Student: The target is thioredoxin domain-containing protein 17 from Lymnaeoidea.

Target sequence: MNMVRTISVHGYEALTKALSGIQGSVYILFSGSQDEYGVSWCPDCVKAEPVINKNLEKAPSDATFIHCHVGDRNYWKKQDNEFRKDPKFLVKCVPTLLKFGSPQRLEEEQLFKDDLIQMMFEED

Starting binder: NEEEFMFIRREFIRARLRKNPDLPEDDRRYIERLMSSARSEEEAFNVYLELRRLIREHKRRRAQQ

Structure prediction before any mutation:
Amino acid sequence: MNMVRTISVHGYEALTKALSGIQGSVYILFSGSQDEYGVSWCPDCVKAEPVINKNLEKAPSDATFIHCHVGDRNYWKKQDNEFRKDPKFLVKCVPTLLKFGSPQRLEEEQLFKDDLIQMMFEED
Amino acid sequence: NEEEFMFIRREFIRARLRKNPDLPEDDRRYIERLMSSARSEEEAFNVYLELRRLIREHKRRRAQQ
Repeated sequence: MNMVRTISVHGYEALTKALSGIQGSVYILFSGSQDEYGVSWCPDCVKAEPVINKNLEKAPSDATFIHCHVGDRNYWKKQDNEFRKDPKFLVKCVPTLLKFGSPQRLEEEQLFKDDLIQMMFEED
Repeated sequence: NEEEFMFIRREFIRARLRKNPDLPEDDRRYIERLMSSARSEEEAFNVYLELRRLIREHKRRRAQQ
């Protein structure tokens, strides 16, 4: 089994700090934040997560997967939030899975398709 | 919708071709032909799998040289 490094971060500042120390390919999943029971306000994020996790082993062995919890629903709805503004991310919706530094991304119900996730992670 | 998902699959295949410029021209033309005729998610995914096979085979042959 390929043991892709996984990190969870909460909020924009934590994401940028995490990115500054990482080598190799970086994949970022942007999700609505979870409550105290671990349940996201974003139903599509809940549905996408197992499909993404199933395919993590297909990513390069030196890759890092960051699960970024963007914040609560009120923060996310603000069109000027940091994730929507930052040219490195330009996140329009959740869930979004992107390869950092690449135009490749999958959004919303695209993340329910097992083969799309596989193709996103397999670079060879 | 179905057309959107097919477009995305073709874009992944095209991106993979661009990332592998050393792939022999005959193999590249073969993949492009398969991609142009693919009509379903299964067919598109099979084109991806065939491209993956060709890339891995090419890299193996180069490693033996």

Tutor: Every structure and binding outcome here is a computer prediction, not a measurement.

Student: The first trial is I8V. Ile8, in the binder's first helix, rests against target Gln110 and Leu116. Is the variant predicted to bind less well?

Tutor: No, about as well. Val8 keeps Leu116 but leaves Gln110, so the extra carbon seems dispensable. The starting design remains the running best.

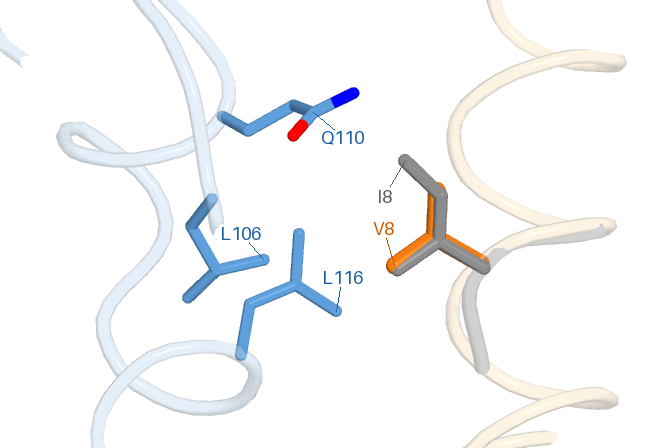
I8V near target Leu106, Gln110 and Leu116, with the old side chain gray, the new one orange and target residues blue. These views use one predicted model apiece and draw its polar contacts as dashes; a bond that most other predictions lack is treated as absent in the text.

Student: Next is F12I+R16H+R52M. Phe12 contacts target Gln104, Leu106, Leu116, Met119 and Met120. Arg16 hydrogen-bonds to the target backbone at Glu122 and Glu123, and third-helix Arg52 pairs with Glu122. Would you expect this to help engagement?

Tutor: No, it should hinder it greatly, and no reliable binding arrangement emerges. Removing both arginines beside the target's acidic tail may hurt, but Phe12 changes too.

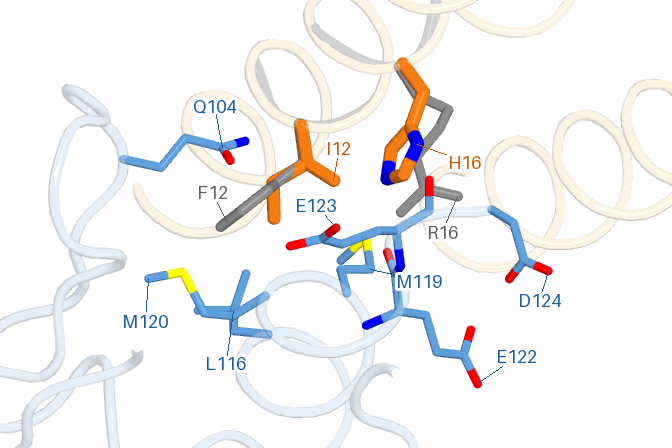
F12I and R16H, overlaid on the earlier pose, near target Met119, Met120 and Glu122.

Student: What happens to binding with F12E+K19F+R56K? Besides Phe12, this replaces first-helix Lys19, near the target's like-charged Lys99, and third-helix Arg56, which grazes target Asp124.

Tutor: It likely drops sharply, leaving the binder's placement uncertain. A carboxylate amid the target's leucines and methionines is a plausible cause, though it isn't tested alone.

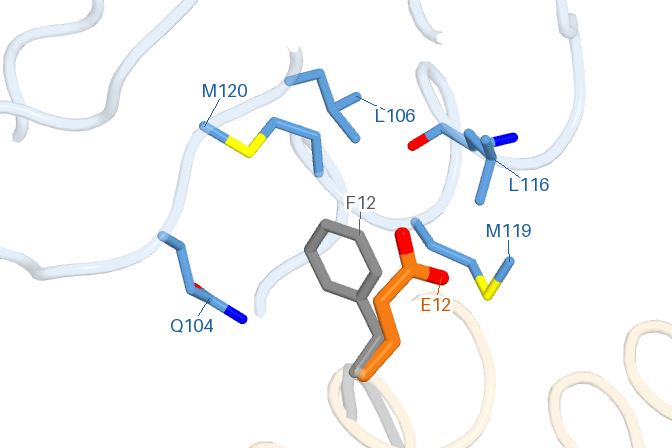
F12E, overlaid on the earlier pose, near target Leu106, Leu116 and Met119.

Student: R16Q+K19R+R56Y alters Arg16, on the target's tail, with Lys19 and Arg56 at the edge. Does it bind less well than the running best?

Tutor: Yes, far less well by prediction, with no dependable pose. Losing positive charge at 16 and 56 could weaken attraction to that tail.

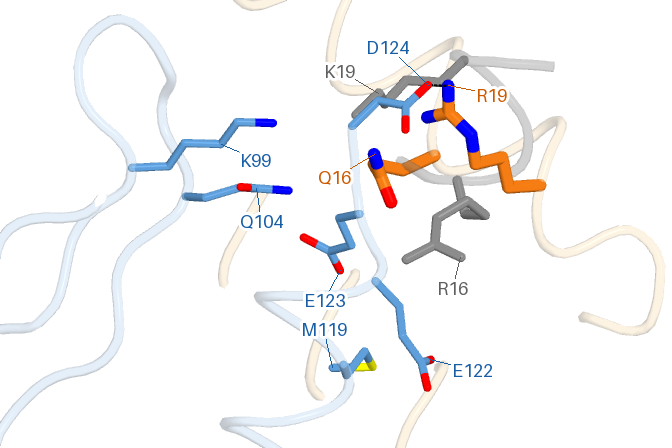
R16Q and K19R near target Lys99, Glu122 and Glu123.

Student: Ile55, in the third helix, only brushes target Asp124. Would you expect I55Y to help?

Tutor: No, it should hinder engagement severely. Tyr55 still just brushes Asp124, while the binder's Tyr48 trades packing against target Glu122 for a hydrogen bond to its backbone. These small shifts don't explain the loss.

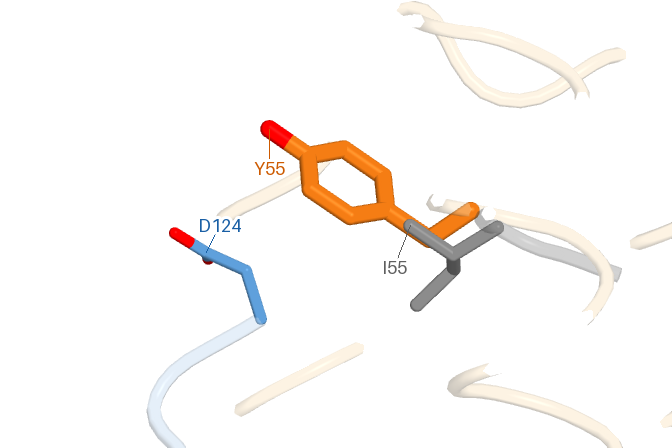
I55Y beside target Asp124.

Student: What about binding in R9L+R16P+Y48I? First-helix Arg9 pairs with target Asp115 and lies against Leu116 and Met119. Arg16 holds the tail, and third-helix Tyr48 contacts target Met119 and Glu122.

Tutor: It likely falls steeply, and the complex has no trustworthy arrangement. Proline may disrupt the first helix, while the other substitutions remove polar groups that bond to the target.

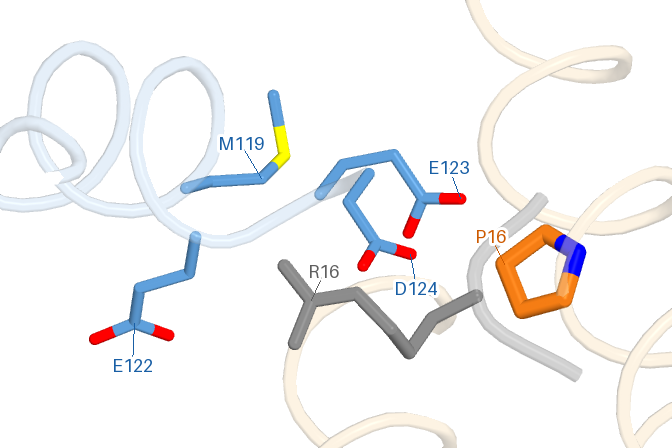
R16P near target Met119, Glu122, Glu123 and Asp124.

Student: K19A removes the positive charge near target Lys99. Does it bind less well?

Tutor: No, predicted binding is about the same. Ala19 makes no lasting contact, suggesting that any repulsion matters little. The running best keeps Lys19.

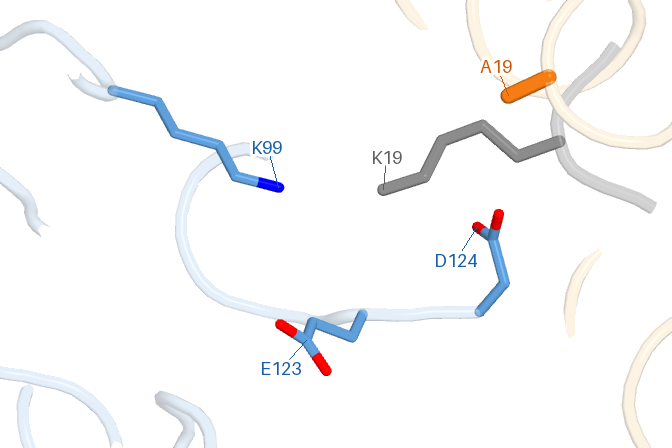
K19A near target Lys99, Glu123 and Asp124.

Student: R9M+R16I+E41I replaces Arg9 by target Asp115, Arg16 by the tail, and third-helix Glu41, which forms a salt bridge with target Lys113. Should it help engagement?

Tutor: No, it should hinder it badly, and the binder finds no convincing position. Hydrophobic side chains cannot supply those polar interactions, though which loss matters most is unclear.

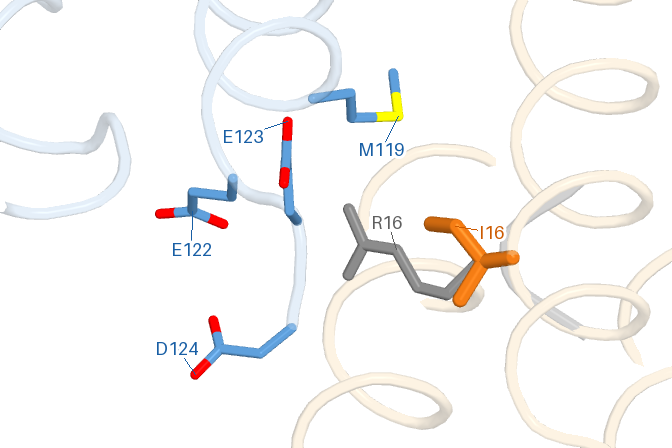
R16I, overlaid on the earlier pose, near target Glu122, Glu123 and Asp124.

Student: What happens with F5E+I8F+R52M? First-helix Phe5 lies against target Glu109, Gln110 and Lys113, Ile8 against Gln110 and Leu116, and Arg52 pairs with Glu122.

Tutor: Binding likely goes far down, with no reliable pose. Glu5 might repel target Glu109, Phe8 might crowd its site, and Met52 cannot form a salt bridge.

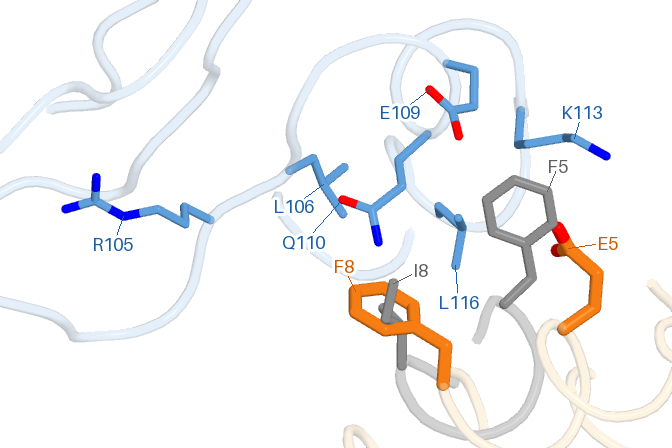
I8F and F5E near target Glu109, Gln110, Lys113 and Leu116.

Student: Glu4, early in the first helix, hydrogen-bonds to target Gln110. Does E4T bind less well?

Tutor: No, it is predicted to bind about equally. Thr4 has no stable target contact, and the binder's Tyr48 stops packing against Glu122. Glu4 stays, but its bond appears optional.

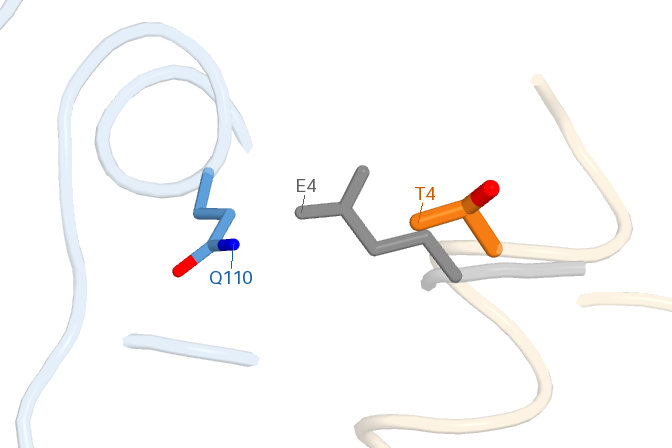
E4T beside target Gln110.

Student: Would you expect F5V+R52K+R56E to help? Phe5 covers target Glu109, Gln110 and Lys113, Arg52 pairs with Glu122, and Arg56 skims Asp124.

Tutor: No, it should hinder engagement greatly. Lys52 keeps the salt bridge, but Val5 only grazes target Lys113 and Leu116, and Glu56 has no steady partner. The binder's Glu41 loses Lys113 and sits near Asp115, while Arg9 approaches Lys113, both like-charge pairings. Shrinking Phe5 may unsettle this end, though nothing isolates it.

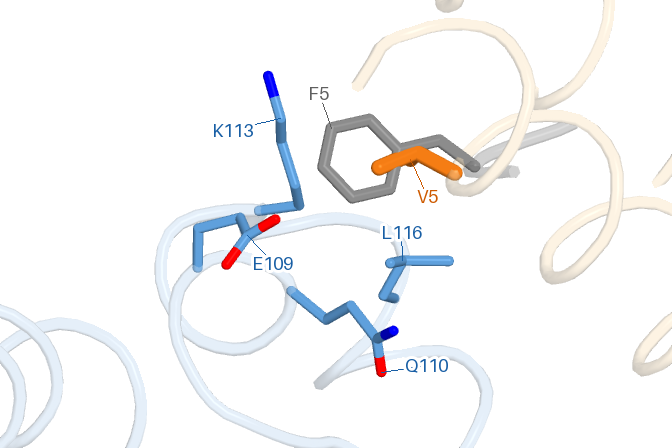
F5V near target Glu109, Gln110, Lys113 and Leu116.

Student: Arg9 forms a salt bridge with target Asp115 and touches Leu116 and Met119. What happens to binding with R9Y?

Tutor: It likely goes up, and this becomes the running best. Tyr9 packs against the same residues without the salt bridge, so a broad ring may suit this partly hydrophobic surface better. The binder's Lys19 also gains a salt bridge with target Glu123, while Tyr48 loses its packing against Glu122.

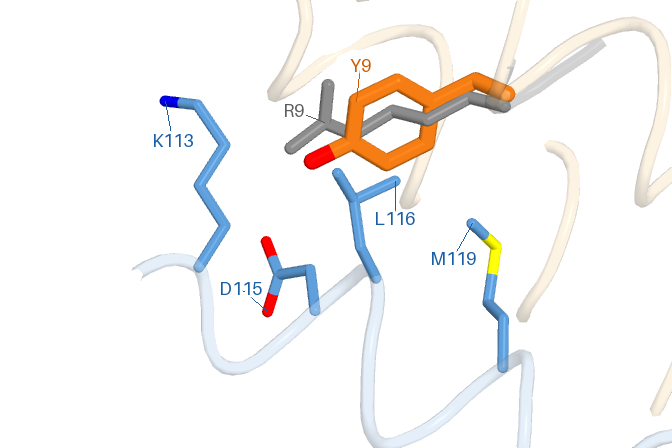
R9Y near target Lys113, Asp115, Leu116 and Met119.

Student: With Tyr9 in place, does F5M+E41D+L49F bind less well? Phe5 and Glu41 both meet target Lys113, and third-helix Leu49 just reaches target Gln118.

Tutor: Yes, far less well in the prediction. Met5 keeps the phenylalanine's partners, Asp41 keeps the salt bridge, and Phe49 makes no steady contact. The contacts leave so large a drop unexplained.

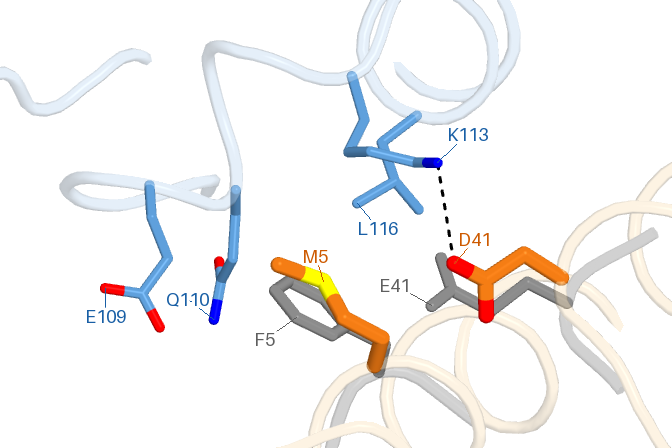
F5M and E41D near target Glu109, Gln110 and Lys113.

Student: First-helix Ala15 lightly touches target Gln104 and Glu123. Would you expect A15S to help?

Tutor: No, engagement seems unaffected, so Ala15 stays. Ser15 brushes only Gln104 and is probably small enough to fit.

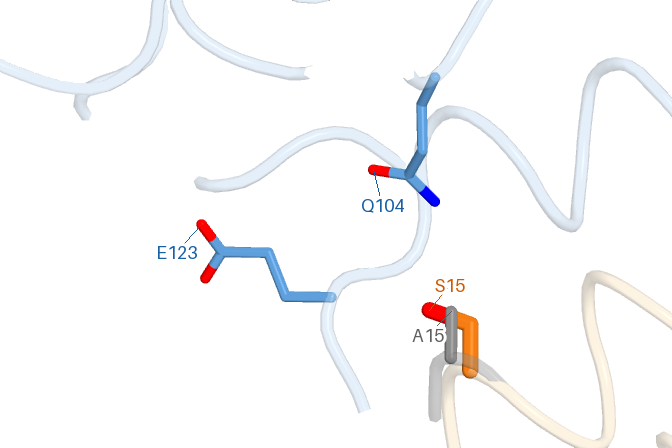
A15S near target Gln104 and Glu123.

Student: What happens with I8V+F12L+R16K? Ile8 touches target Gln110 and Leu116, Phe12 now contacts Gln104, Leu106, Met119 and Met120, and Arg16 bonds to the Glu122 backbone.

Tutor: Binding likely rises, giving a new running best. Val8 and Lys16 preserve those contacts, while Leu12 keeps only Met119. The binder's Ile13, Ala15 and Tyr48 gain packing against target Met119, Gln104 and Glu122 respectively, though Lys19 loses its salt bridge. Smaller side chains may let the helix settle closer, but no single substitution can be credited.

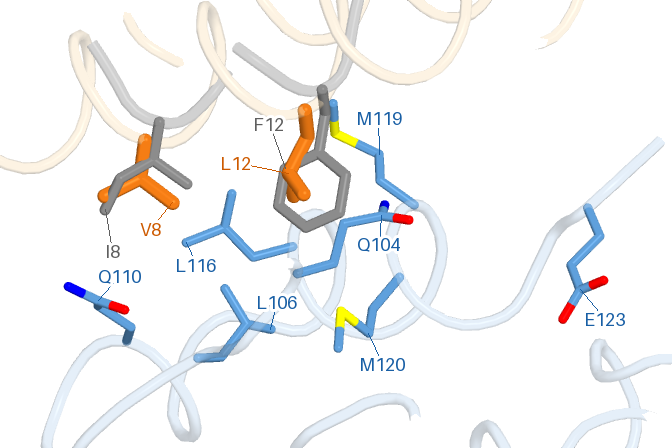
F12L and I8V near target Leu106, Gln110, Leu116 and Met119.

Student: In this design Phe5 still lies against target Glu109, Gln110 and Lys113. Does F5M alone bind less well?

Tutor: No, modelled binding is about equal, and Phe5 stays. Met5 keeps Gln110 and Lys113, so a long nonpolar chain seems adequate. That points toward E41D or L49F in the earlier combination, although the background differs.

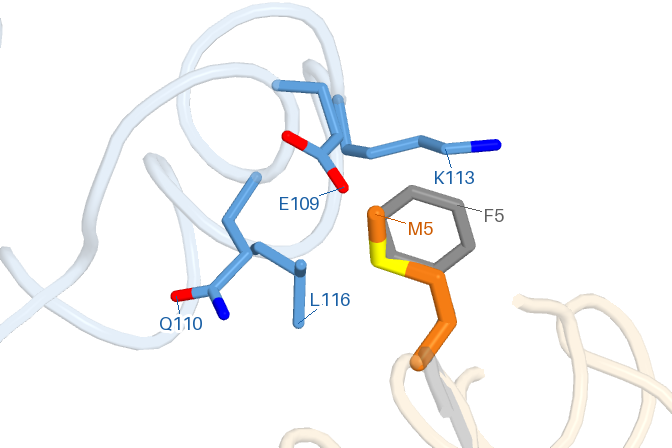
F5M near target Glu109, Gln110, Lys113 and Leu116.

Student: Would you expect I13A+E41I+R56N to help? First-helix Ile13 rests on target Met119, Glu41 packs and pairs with Lys113, and Arg56 grazes Asp124.

Tutor: No, it should hinder engagement heavily, and no credible pose remains. Losing hydrophobic cover and a salt bridge together could account for that.

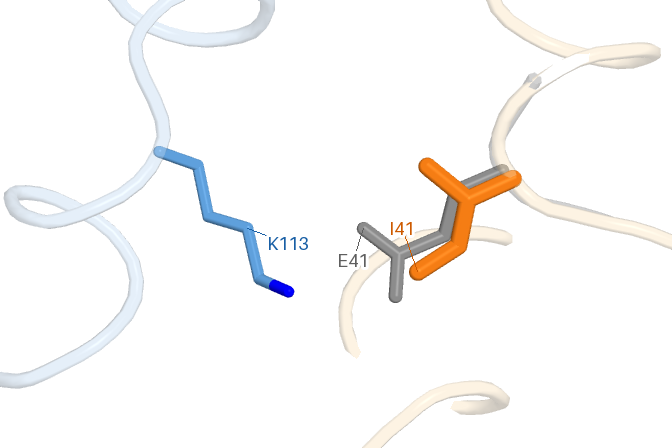
E41I, overlaid on the earlier pose, beside target Lys113.

Student: Ala15 now packs against target Gln104. What happens to binding with A15L?

Tutor: It likely falls a long way. Leu15 still contacts Gln104, but the binder's Lys16 loses its bond to the target's Glu122 backbone, and third-helix Phe45 leaves target Gln118. Since serine is tolerated earlier, leucine's bulk may be wedging the helix away.

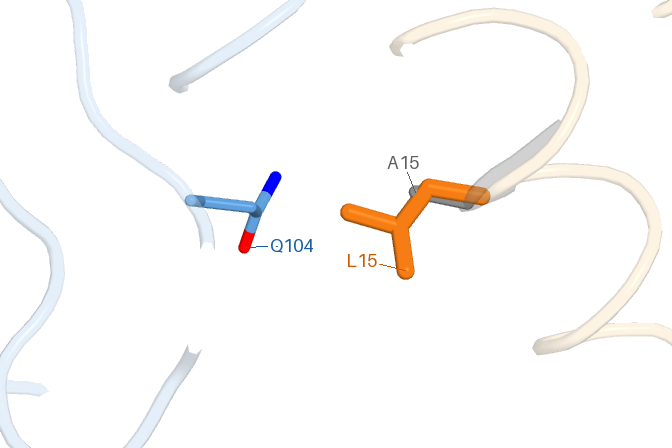
A15L beside target Gln104.

Student: Which design is best overall?

Tutor: The one carrying R9Y and I8V+F12L+R16K. It is predicted to bind far better than the start, with a confidently modelled interface.

Final binder: NEEEFMFVYRELIRAKLRKNPDLPEDDRRYIERLMSSARSEEEAFNVYLELRRLIREHKRRRAQQ

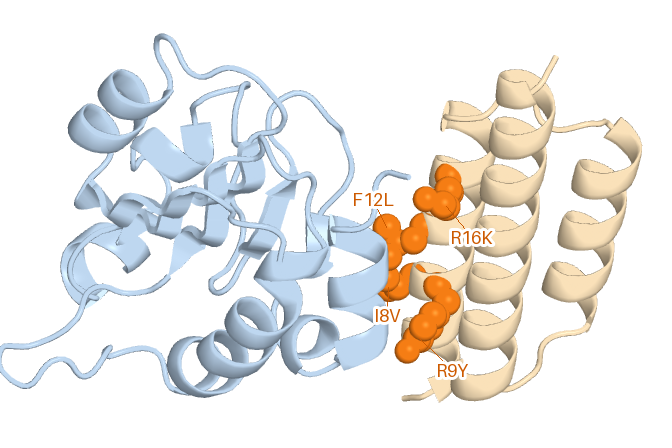
The final complex, with the target pale blue, the binder pale orange and side chains that differ from the start as orange spheres.

Student: What does this target want from a binder?

Tutor: The predictions favor nonpolar cover over the target's Leu116 and Met119, supplied by the binder's Val8, Tyr9, Leu12, Ile13, Phe45 and Tyr48. Tyrosine at 9 is the only gain traced to a single substitution. Position 5 takes phenylalanine or methionine against target Gln110 and Lys113, and position 15 suits a small side chain.

Around that patch, the favored design has complementary charges: Glu41 for target Lys113, and Lys16 and Arg52 for the backbone and side chain of target Glu122, which Tyr48 also hydrogen-bonds. Binder positions 4 and 19 appear more forgiving.

The predictions argue against leucine at 15 and tyrosine at 55. They also discourage an acid at 12 and removing the charges at 16, 41 or 52, though that evidence comes only from combined substitutions.